# Designing a minibinder against a staphylococcal EsaB/YukD family protein

A histidine on a strand near the start of the chain, with two more in neighbouring loops, marks this site on an EsaB/YukD family protein from Staphylococcus. Its ring can stack against other side chains and can give or accept hydrogen bonds.

The target sequence is: MKHHINITLDFKNYNLGTYDLAVPIHLPIKRLIPLIIESLELRNVDQPIQVKVITKSQLLTESDCLKDFNVGNGDILKVI

The 91-residue starting binder is: SLEEEEEGYSPEARRALEKAKKELIKLFKEFEKEKDEEKREKIAEKAYKIAIKFQGKYGLSNPILDLLIDMLSGGEDMTYEEYMEKIRASQ

Co-folded model of the target and the binder:
């Protein structure tokens, strides 16, 4: 089983872009999104973190992991 | 044929990819030796930062980077040599 997936992260709610990334599926959202924000040096993303899987109409919150929600390659994850 | 795996990259991106691969290999070797789970997690996070920064800056997917990230994130019982063999086979 793969331990990472290739997805699109959408930060447009924060007037930032979209990013095609390979991301780990075992980290909770509260660890994953700040790691990505720091790595990409994004600014003004300091809200409680929720992620909507647009392609599957699912909302993930702080303690959720991608592995538990059948998120796969090609999914679009919008940062709320 | 070894050069073909980097076709489509600019010279700058190719240099950055080679640097990222070297850094990830170094981190994996540290990860294999580290027994403290908290420290192992920090090493894995460093590896994710390197790979995500490369992908974000250049918009490029690379199977070798993906495999190295998988090695560090998955907790699979695979040695560095076994992973390197898979990387060589994936070229």
């Amino acid at each position: 089983m793969k331990h990472h997936i290739n997805i699109t992260l959408d930060f447009k709610n924060y007037n930032l872009g979209t990013y095609d990334l390979a991301v780990p599926i075992h980290l909770p959202i509260k660890r994953l999104i700040p790691l990505i924000i720091e790595s990409l040096e994004l600014r003004n993303v300091d809200q409680p973190i929720q992620v909507k899987v647009i392609t599957k109409s699912q909302l993930l919150t702080e303690s959720d992991c991608l592995k538990d929600f059948n998120v796969g390659n090609g999914d679009i994850l919008k940062v709320i | 044929s070894l050069e073909e795996e980097e076709e489509g990259y600019s010279p700058e991106a190719r240099r950055a990819l080679e640097k990222a691969k070297k850094e990830l290999i170094k981190l994996f070797k540290e990860f294999e030796k580290e027994k403290d789970e908290e420290k192992r997690e920090k090493i894995a996070e460093k590896a994710y930062k390197i790979a995500i920064k490369f992908q974000g800056k250049y918009g490029l997917s690379n199977p070798i980077l993906d495999l190295l990230i998988d090695m560090l994130s998955g907790g699979e019982d695979m040695t560095y040599e076994e992973y390197m063999e898979k990387i060589r086979a994936s070229q």

Every structure and every effect on binding described here comes from computation, not measurement.

That histidine is the target's His4. From the binder's fourth helix, Asp66 and Asp70 lie against it, while Ser73 and nearby Glu76 hydrogen-bond to the target's His26 and His3, respectively. The binder's third helix crosses a hydrophobic patch formed by the target's Leu21, Pro24, Leu35 and Leu40, with charged Arg31 and Glu38 at its rim.

Each trial makes one or more swaps in the working design, the best binder so far, and is compared with it. Swapped residues always belong to the binder.

## The hydrophobic patch and its edges

Trial 1 combines Ile52Asp, Gln55Trp and Glu76Phe. Ile52 rests against the target's Leu21, Ser39 and Leu40. Gln55 meets the target's Leu21 and Ala22, hydrogen-bonding to the Ala22 backbone, and Glu76 bonds to its His3. The mutant is classed as affinity-reducing in the prediction and is dropped. No reliable pose emerges. Burying a carboxylate among leucines is probably costly, as is replacing a hydrogen-bonding amide with a bulky ring, but the swaps cannot be judged separately.

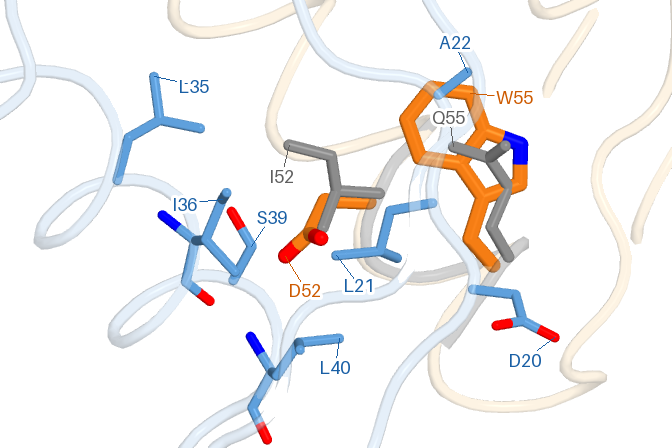
Ile52Asp and Gln55Trp, laid onto the earlier design's pose near target Leu21, Ala22, Ser39 and Leu40, with old side chains gray, new ones orange and target residues blue. Throughout, dashed lines are the polar contacts of just the one model drawn; the text follows the consensus of the predictions, so the two can differ.

Trial 2 makes Glu76Asp, shortening the loop residue that bonds to the target's His3. Should the binder carry this swap, its predicted affinity will hold about steady, so Glu76 stays. The aspartate makes no lasting contact, which suggests that this hydrogen bond contributes little.

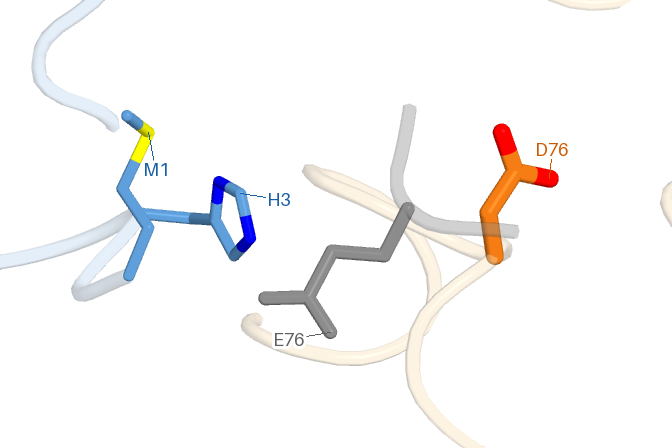
Glu76Asp near target Met1 and His3.

Trial 3 makes Lys49Arg. The lysine lies along the target's Leu35 and Ser39 and forms a salt bridge with its Glu38. What the swap produces in the model is tighter binding, and it enters the working design. Arginine keeps the Leu35 contact and the salt bridge, and its broad guanidinium group may pair better with the carboxylate. Contacts also shift elsewhere. The binder's Tyr48 leaves Leu35 and meets His4, Asp66 bonds to His4, and the Ser73 backbone bonds to His3, while Asp70 loses its bond to the His3 backbone. The gain may partly reflect this resettling.

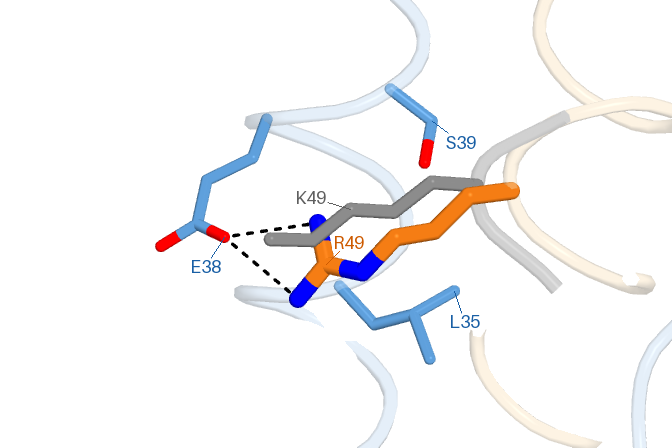
Lys49Arg beside target Leu35, Glu38 and Ser39.

Trial 4 pairs Ile52Ser with Asp70Tyr. Ile52 sits against the target's Leu21, Ser39 and Leu40, and Asp70 now leans on its Lys2. Computed for the pair: much weaker binding, and neither swap is kept. The complex has no dependable arrangement. A small polar serine would leave the leucines poorly covered, though the tyrosine may also crowd the start of the target chain.

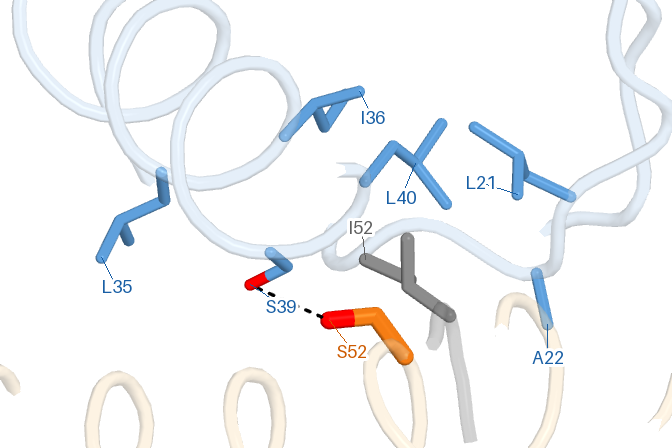
Ile52Ser among target Leu21, Leu35, Ile36, Ser39 and Leu40.

## The fourth helix near His4

Trial 5 makes Asp70Glu alone, lengthening the acid that touches the target's Lys2. The prediction classes this mutant as affinity-reducing, and the working design is unchanged. The model cannot place the binder with confidence, so no contacts are available to explain the cost of so modest a change.

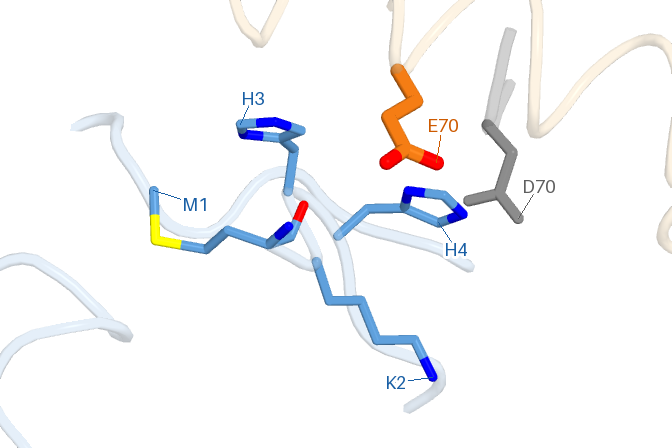
Asp70Glu near target Met1, Lys2, His3 and His4.

Trial 6 brings Leu65Ile, Ile69Leu and Asp77Glu. Of the old residues, only Ile69 has a persistent partner, the target's His4. With these swaps the binder's affinity is predicted to rise, and all three are carried forward. Leu69 just grazes His4 and Ala22, while Ile65 and Glu77 hold no contact with the target. The contacts do not account for the gain; a subtle adjustment of the fourth helix is one possibility.

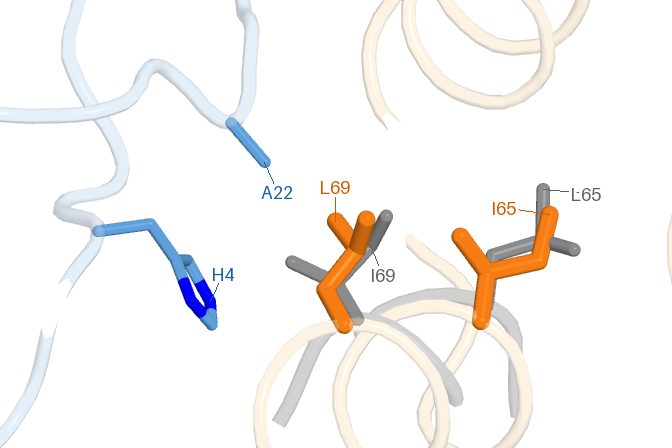
Ile69Leu and Leu65Ile with target His4 and Ala22.

## Polar and nonpolar contacts across the site

Trial 7 combines Arg49Val, Gln55Glu and Asp66Thr. Arg49 touches the target's Leu35 and pairs with its Glu38, Gln55 touches Leu21 and bonds to the Ala22 backbone, and Asp66 bonds to His4 and Asn6. What these swaps produce is far weaker predicted binding, and they are discarded. No trustworthy pose remains. Valine cannot form a salt bridge, glutamate lacks the amide's hydrogen-bond donor, and threonine lacks the carboxylate, so several polar links are probably disturbed together.

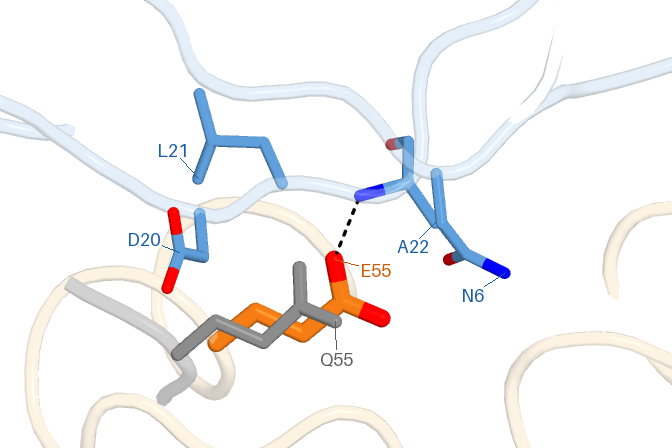
Gln55Glu near target Asn6, Asp20, Leu21 and Ala22.

Trial 8 tries Arg49Lys, Gln55Asn and Asp70Glu. Arg49 and Gln55 have the partners just described, and Asp70 lightly brushes the target's Lys2 and His4. Computed for this set: weaker binding, so it is set aside. Lys49 retains Leu35 and the Glu38 salt bridge, and Glu70 brushes the same residues as before. Asn55 only skims the target's Asp20, Leu21 and Ala22, without the backbone bond. Its shorter reach is a plausible cause, but the return to lysine also undoes an earlier gain.

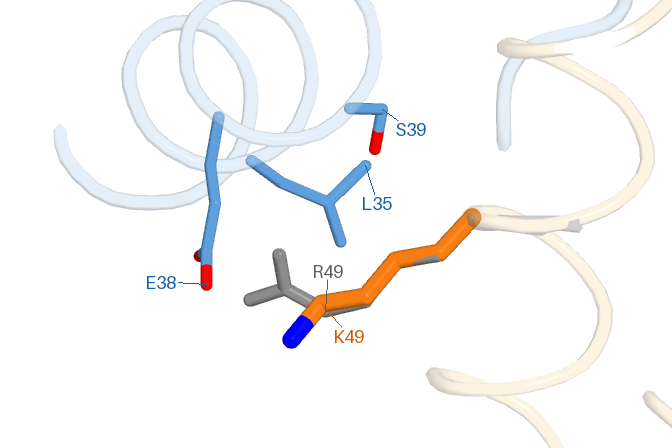
Arg49Lys beside target Leu35, Glu38 and Ser39.

Trial 9 makes Ile52Leu, Gly56Ser and Leu69Ala. Ile52 nestles among the target's Leu21, Ile36, Ser39 and Leu40. Gly56 just reaches its Tyr19, Leu21 and Leu40, and Leu69 grazes its His4 and Ala22. The mutant is classed as strongly affinity-reducing by the model and is not retained. Its docking is uncertain. Leucine branches differently from isoleucine, serine adds atoms where the helix runs close to the target, and alanine removes bulk. Any of these could spoil a snug fit.

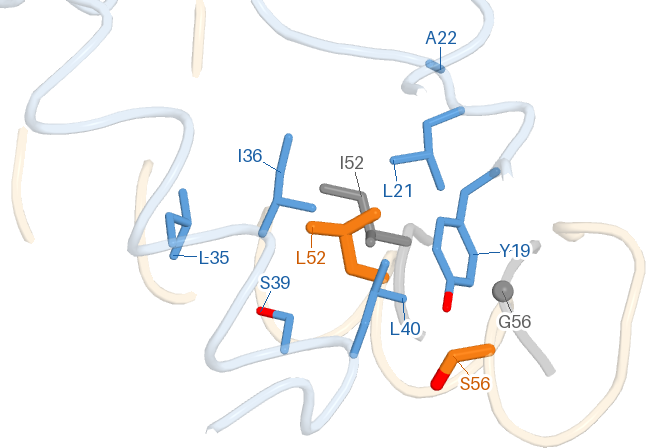
Ile52Leu and Gly56Ser facing target Tyr19, Leu21, Ile36, Ser39 and Leu40.

## The binder's loops and the contacts around His4

Trial 10 makes Ser10Pro, at a loop position with no regular target partner. Should the binder carry the proline, its computed affinity will stay much the same, and Ser10 remains. Proline also makes no contact, and any stiffening of this distant loop seems to matter little.

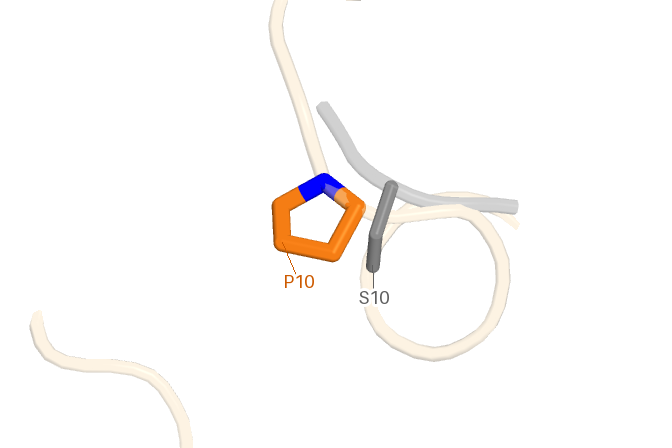
Ser10Pro, with no target residue close enough to be drawn.

Trial 11 pairs Tyr48Trp with Asp70Glu. Tyr48 lies against the target's His4, Val23 and Pro24, while Asp70 brushes its Lys2 and His4. What the pair produces in the model is much weaker binding, and it is dropped. No well-defined complex is found. The larger indole may not fit the tyrosine's space, but Asp70Glu has been costly on its own, so the blame cannot be assigned cleanly.

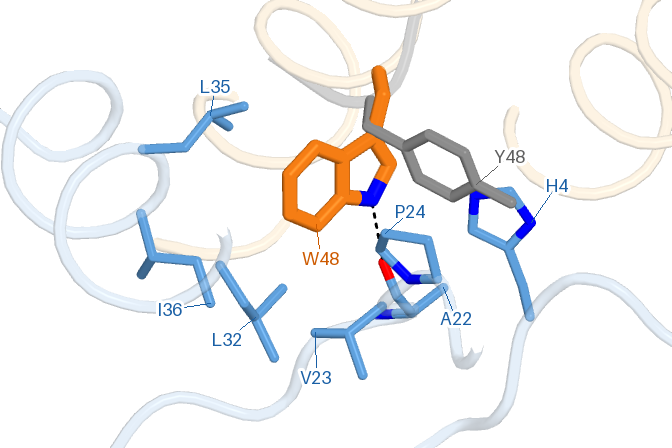
Tyr48Trp among target His4, Ala22, Val23, Pro24 and Leu35.

Trial 12 combines Ser61Ile, Ile65Leu and Asp70Glu. Ser61 and Ile65 have no lasting partners, and Asp70 has its light touch on the target's Lys2 and His4. Computed for the three: essentially unaltered binding, so the working design stands. Ile61 now lies against the target's Asn6, Asp20 and Leu21, Leu65 stays clear, and Glu70 skims His3 and His4. The binder's Tyr48 gains a hydrogen bond to His4. Added contact need not help: covering polar Asn6 and Asp20 with a hydrocarbon may cost what it earns, or the swaps may offset one another.

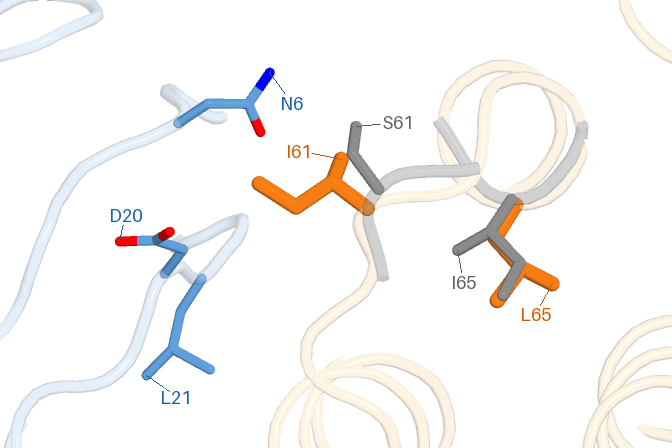
Ser61Ile and Ile65Leu with target Asn6, Asp20 and Leu21.

Trial 13 makes Tyr58Phe, Ser61Asn and Ser90Leu, replacing residues that keep no contact with the target. The predicted classification is affinity-enhancing, and all three join the working design. Asn61 makes a glancing contact with the target's Asp20, while Phe58 and Leu90 remain off the interface. This explains little. The swaps may steady the binder's own fold, and none can be singled out.

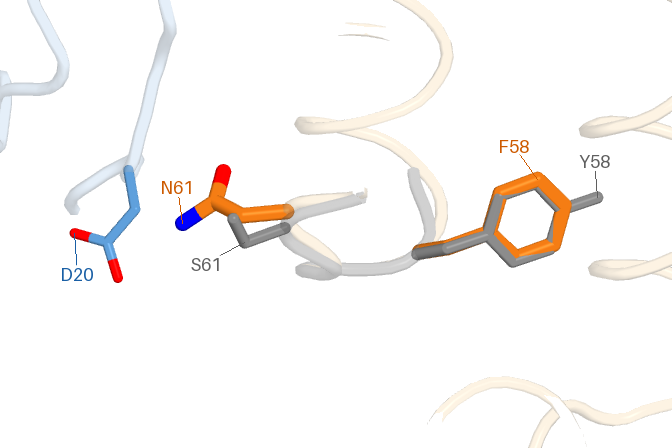
Ser61Asn and Tyr58Phe with target Asp20.

Trial 14 makes Gly8Leu in the binder's first helix, where the glycine has no target partner. With leucine here, affinity is expected to hold roughly level, and the swap is not adopted. Leucine generally suits a helix better than glycine does, but it too lies far from the target.

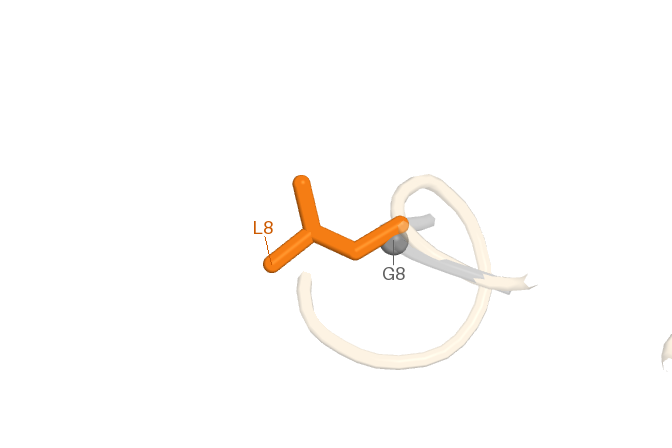
Gly8Leu, with no target residue near enough to be shown.

## Around the start of the target chain

Trial 15 makes Asp70Glu alone in the current working design, where the aspartate brushes the target's Met1, Lys2 and His4. What it produces here is about the same predicted binding, and Asp70 stays. Glutamate lightly touches Lys2 and His4. The same swap lowered predicted affinity in trial 5, so its effect appears to depend on the rest of the binder.

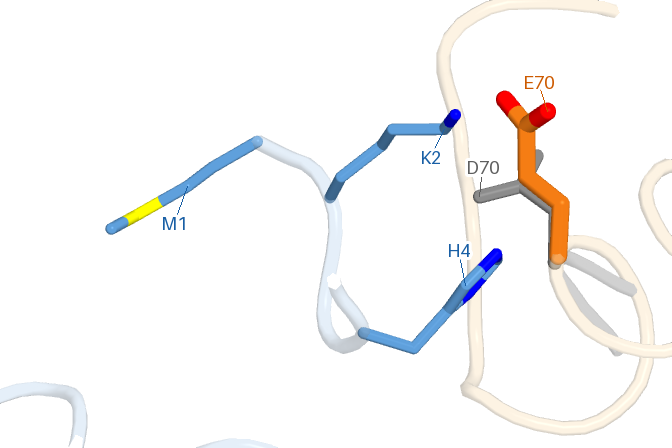
Asp70Glu beside target Met1, Lys2 and His4.

Trial 16 joins Gly8Leu and Asp70Glu. Gly8 is remote from the target, and Asp70 brushes its Met1, Lys2 and His4. Computed for the combination: no clear change in binding, and it is left aside. Leu8 touches nothing on the target and Glu70 only grazes His4. The binder's Asp66 loses a salt bridge with the target's Lys2, apparently at little cost.

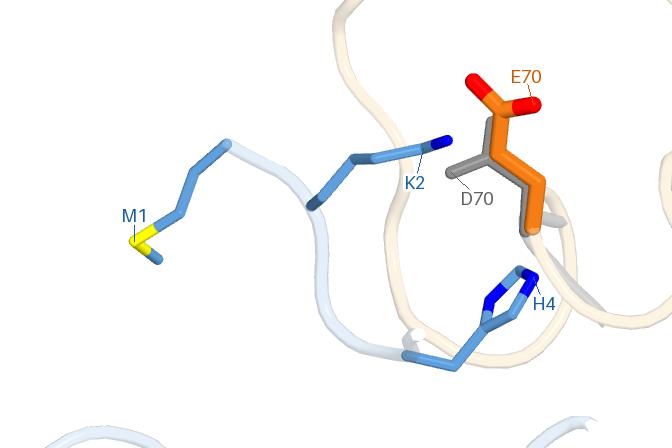
Asp70Glu, here in the double mutant, near target Met1, Lys2 and His4.

Trial 17 combines Gln55Trp, Asp70Ser and Ser73Leu. Gln55 touches the target's Leu21 and bonds to its Ala22 backbone. Asp70 has its light contacts with Met1, Lys2 and His4, and Ser73 rests against His3, bonding to it through the backbone. The mutant is classed as sharply affinity-reducing in the prediction and is rejected. No credible pose is obtained. Tryptophan probably disrupts the bond to Ala22, and leucine may crowd His3. Both variants with Trp55 fare poorly, though each carries other swaps.

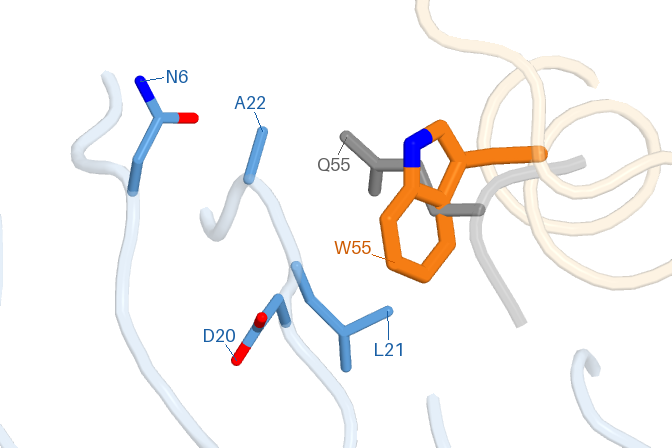
Gln55Trp near target Asn6, Asp20, Leu21 and Ala22.

Trial 18 pairs Asp70Glu with Leu72Phe. Asp70 brushes the target's Met1, Lys2 and His4, while Leu72 has no persistent target partner. Should the binder carry both, its predicted affinity will rise, and both are kept. Glu70 only grazes His4, Phe72 stays off the target, and the binder's Asp66 again loses its salt bridge with Lys2. Since Asp70Glu alone is neutral in this background, the gain points to Phe72, alone or together with Glu70. The ring may improve packing within the binder, as the target contacts offer no explanation.

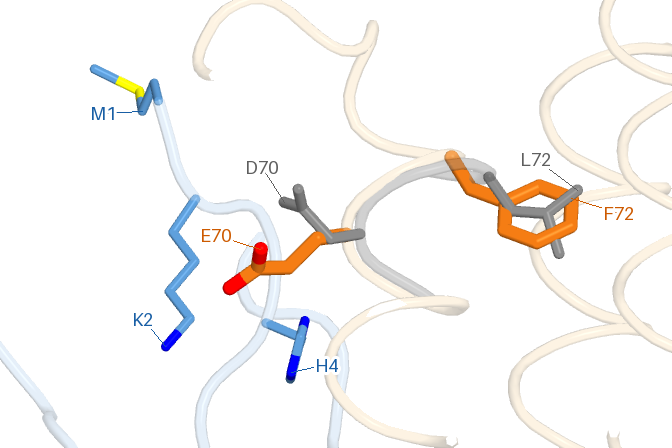
Asp70Glu and Leu72Phe with target Met1, Lys2 and His4.

## What this target wants from a binder

The best design overall comes from trial 18 and carries Lys49Arg, Tyr58Phe, Ser61Asn, Leu65Ile, Ile69Leu, Asp70Glu, Leu72Phe, Asp77Glu and Ser90Leu. Its predicted binding is far better than that of the starting binder, and its interface is modelled with confidence.

Its sequence is: SLEEEEEGYSPEARRALEKAKKELIKLFKEFEKEKDEEKREKIAEKAYRIAIKFQGKFGLNNPIIDLLLEMFSGGEEMTYEEYMEKIRALQ

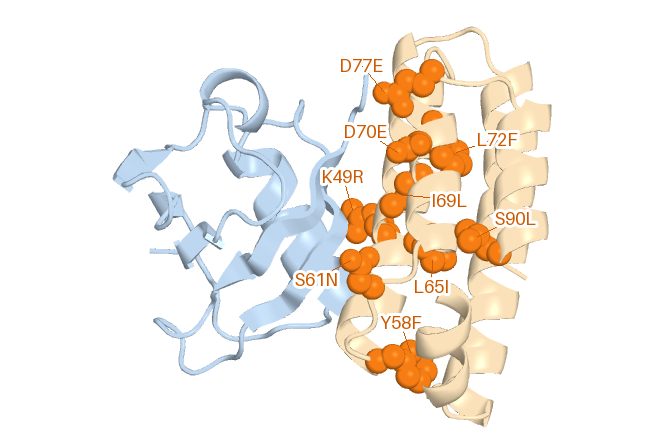
The whole final complex, with the target pale blue, the binder pale orange and side chains that differ from the start as orange spheres.

The predictions favor a third helix with a closely fitted centre. The binder's Ile52 supplies a branched hydrocarbon for the target's Leu21, Ser39 and Leu40, and Tyr48 lays an aromatic ring against His4, Val23 and Pro24. Gln55 offers an amide long enough to touch Leu21 and bond to the Ala22 backbone. Every variant that changes one of these three fares worse, although always with other swaps present.

At the rim, the predictions favor long side chains of complementary charge. The binder's Arg49, preferred over lysine, pairs with the target's Glu38, and Glu45 pairs with Arg31, while both cover Leu35. The binder's Glu41 bonds to His26, though neither glutamate is varied here. On the fourth helix, the modelled interface uses the carboxylate of Asp66 for the target's His4 and Asn6, and small Ser73 for His3.

The predictions argue against small or charged polar residues at binder position 52, larger rings at 48 or 55, a shorter amide at 55, and stripping away several polar links at once. They are more tolerant at positions 8, 10 and 76, and at 70 the choice of acid depends on context. Around the main contacts, they favor modest changes, including those such as Phe72 that may support the interface from within the binder.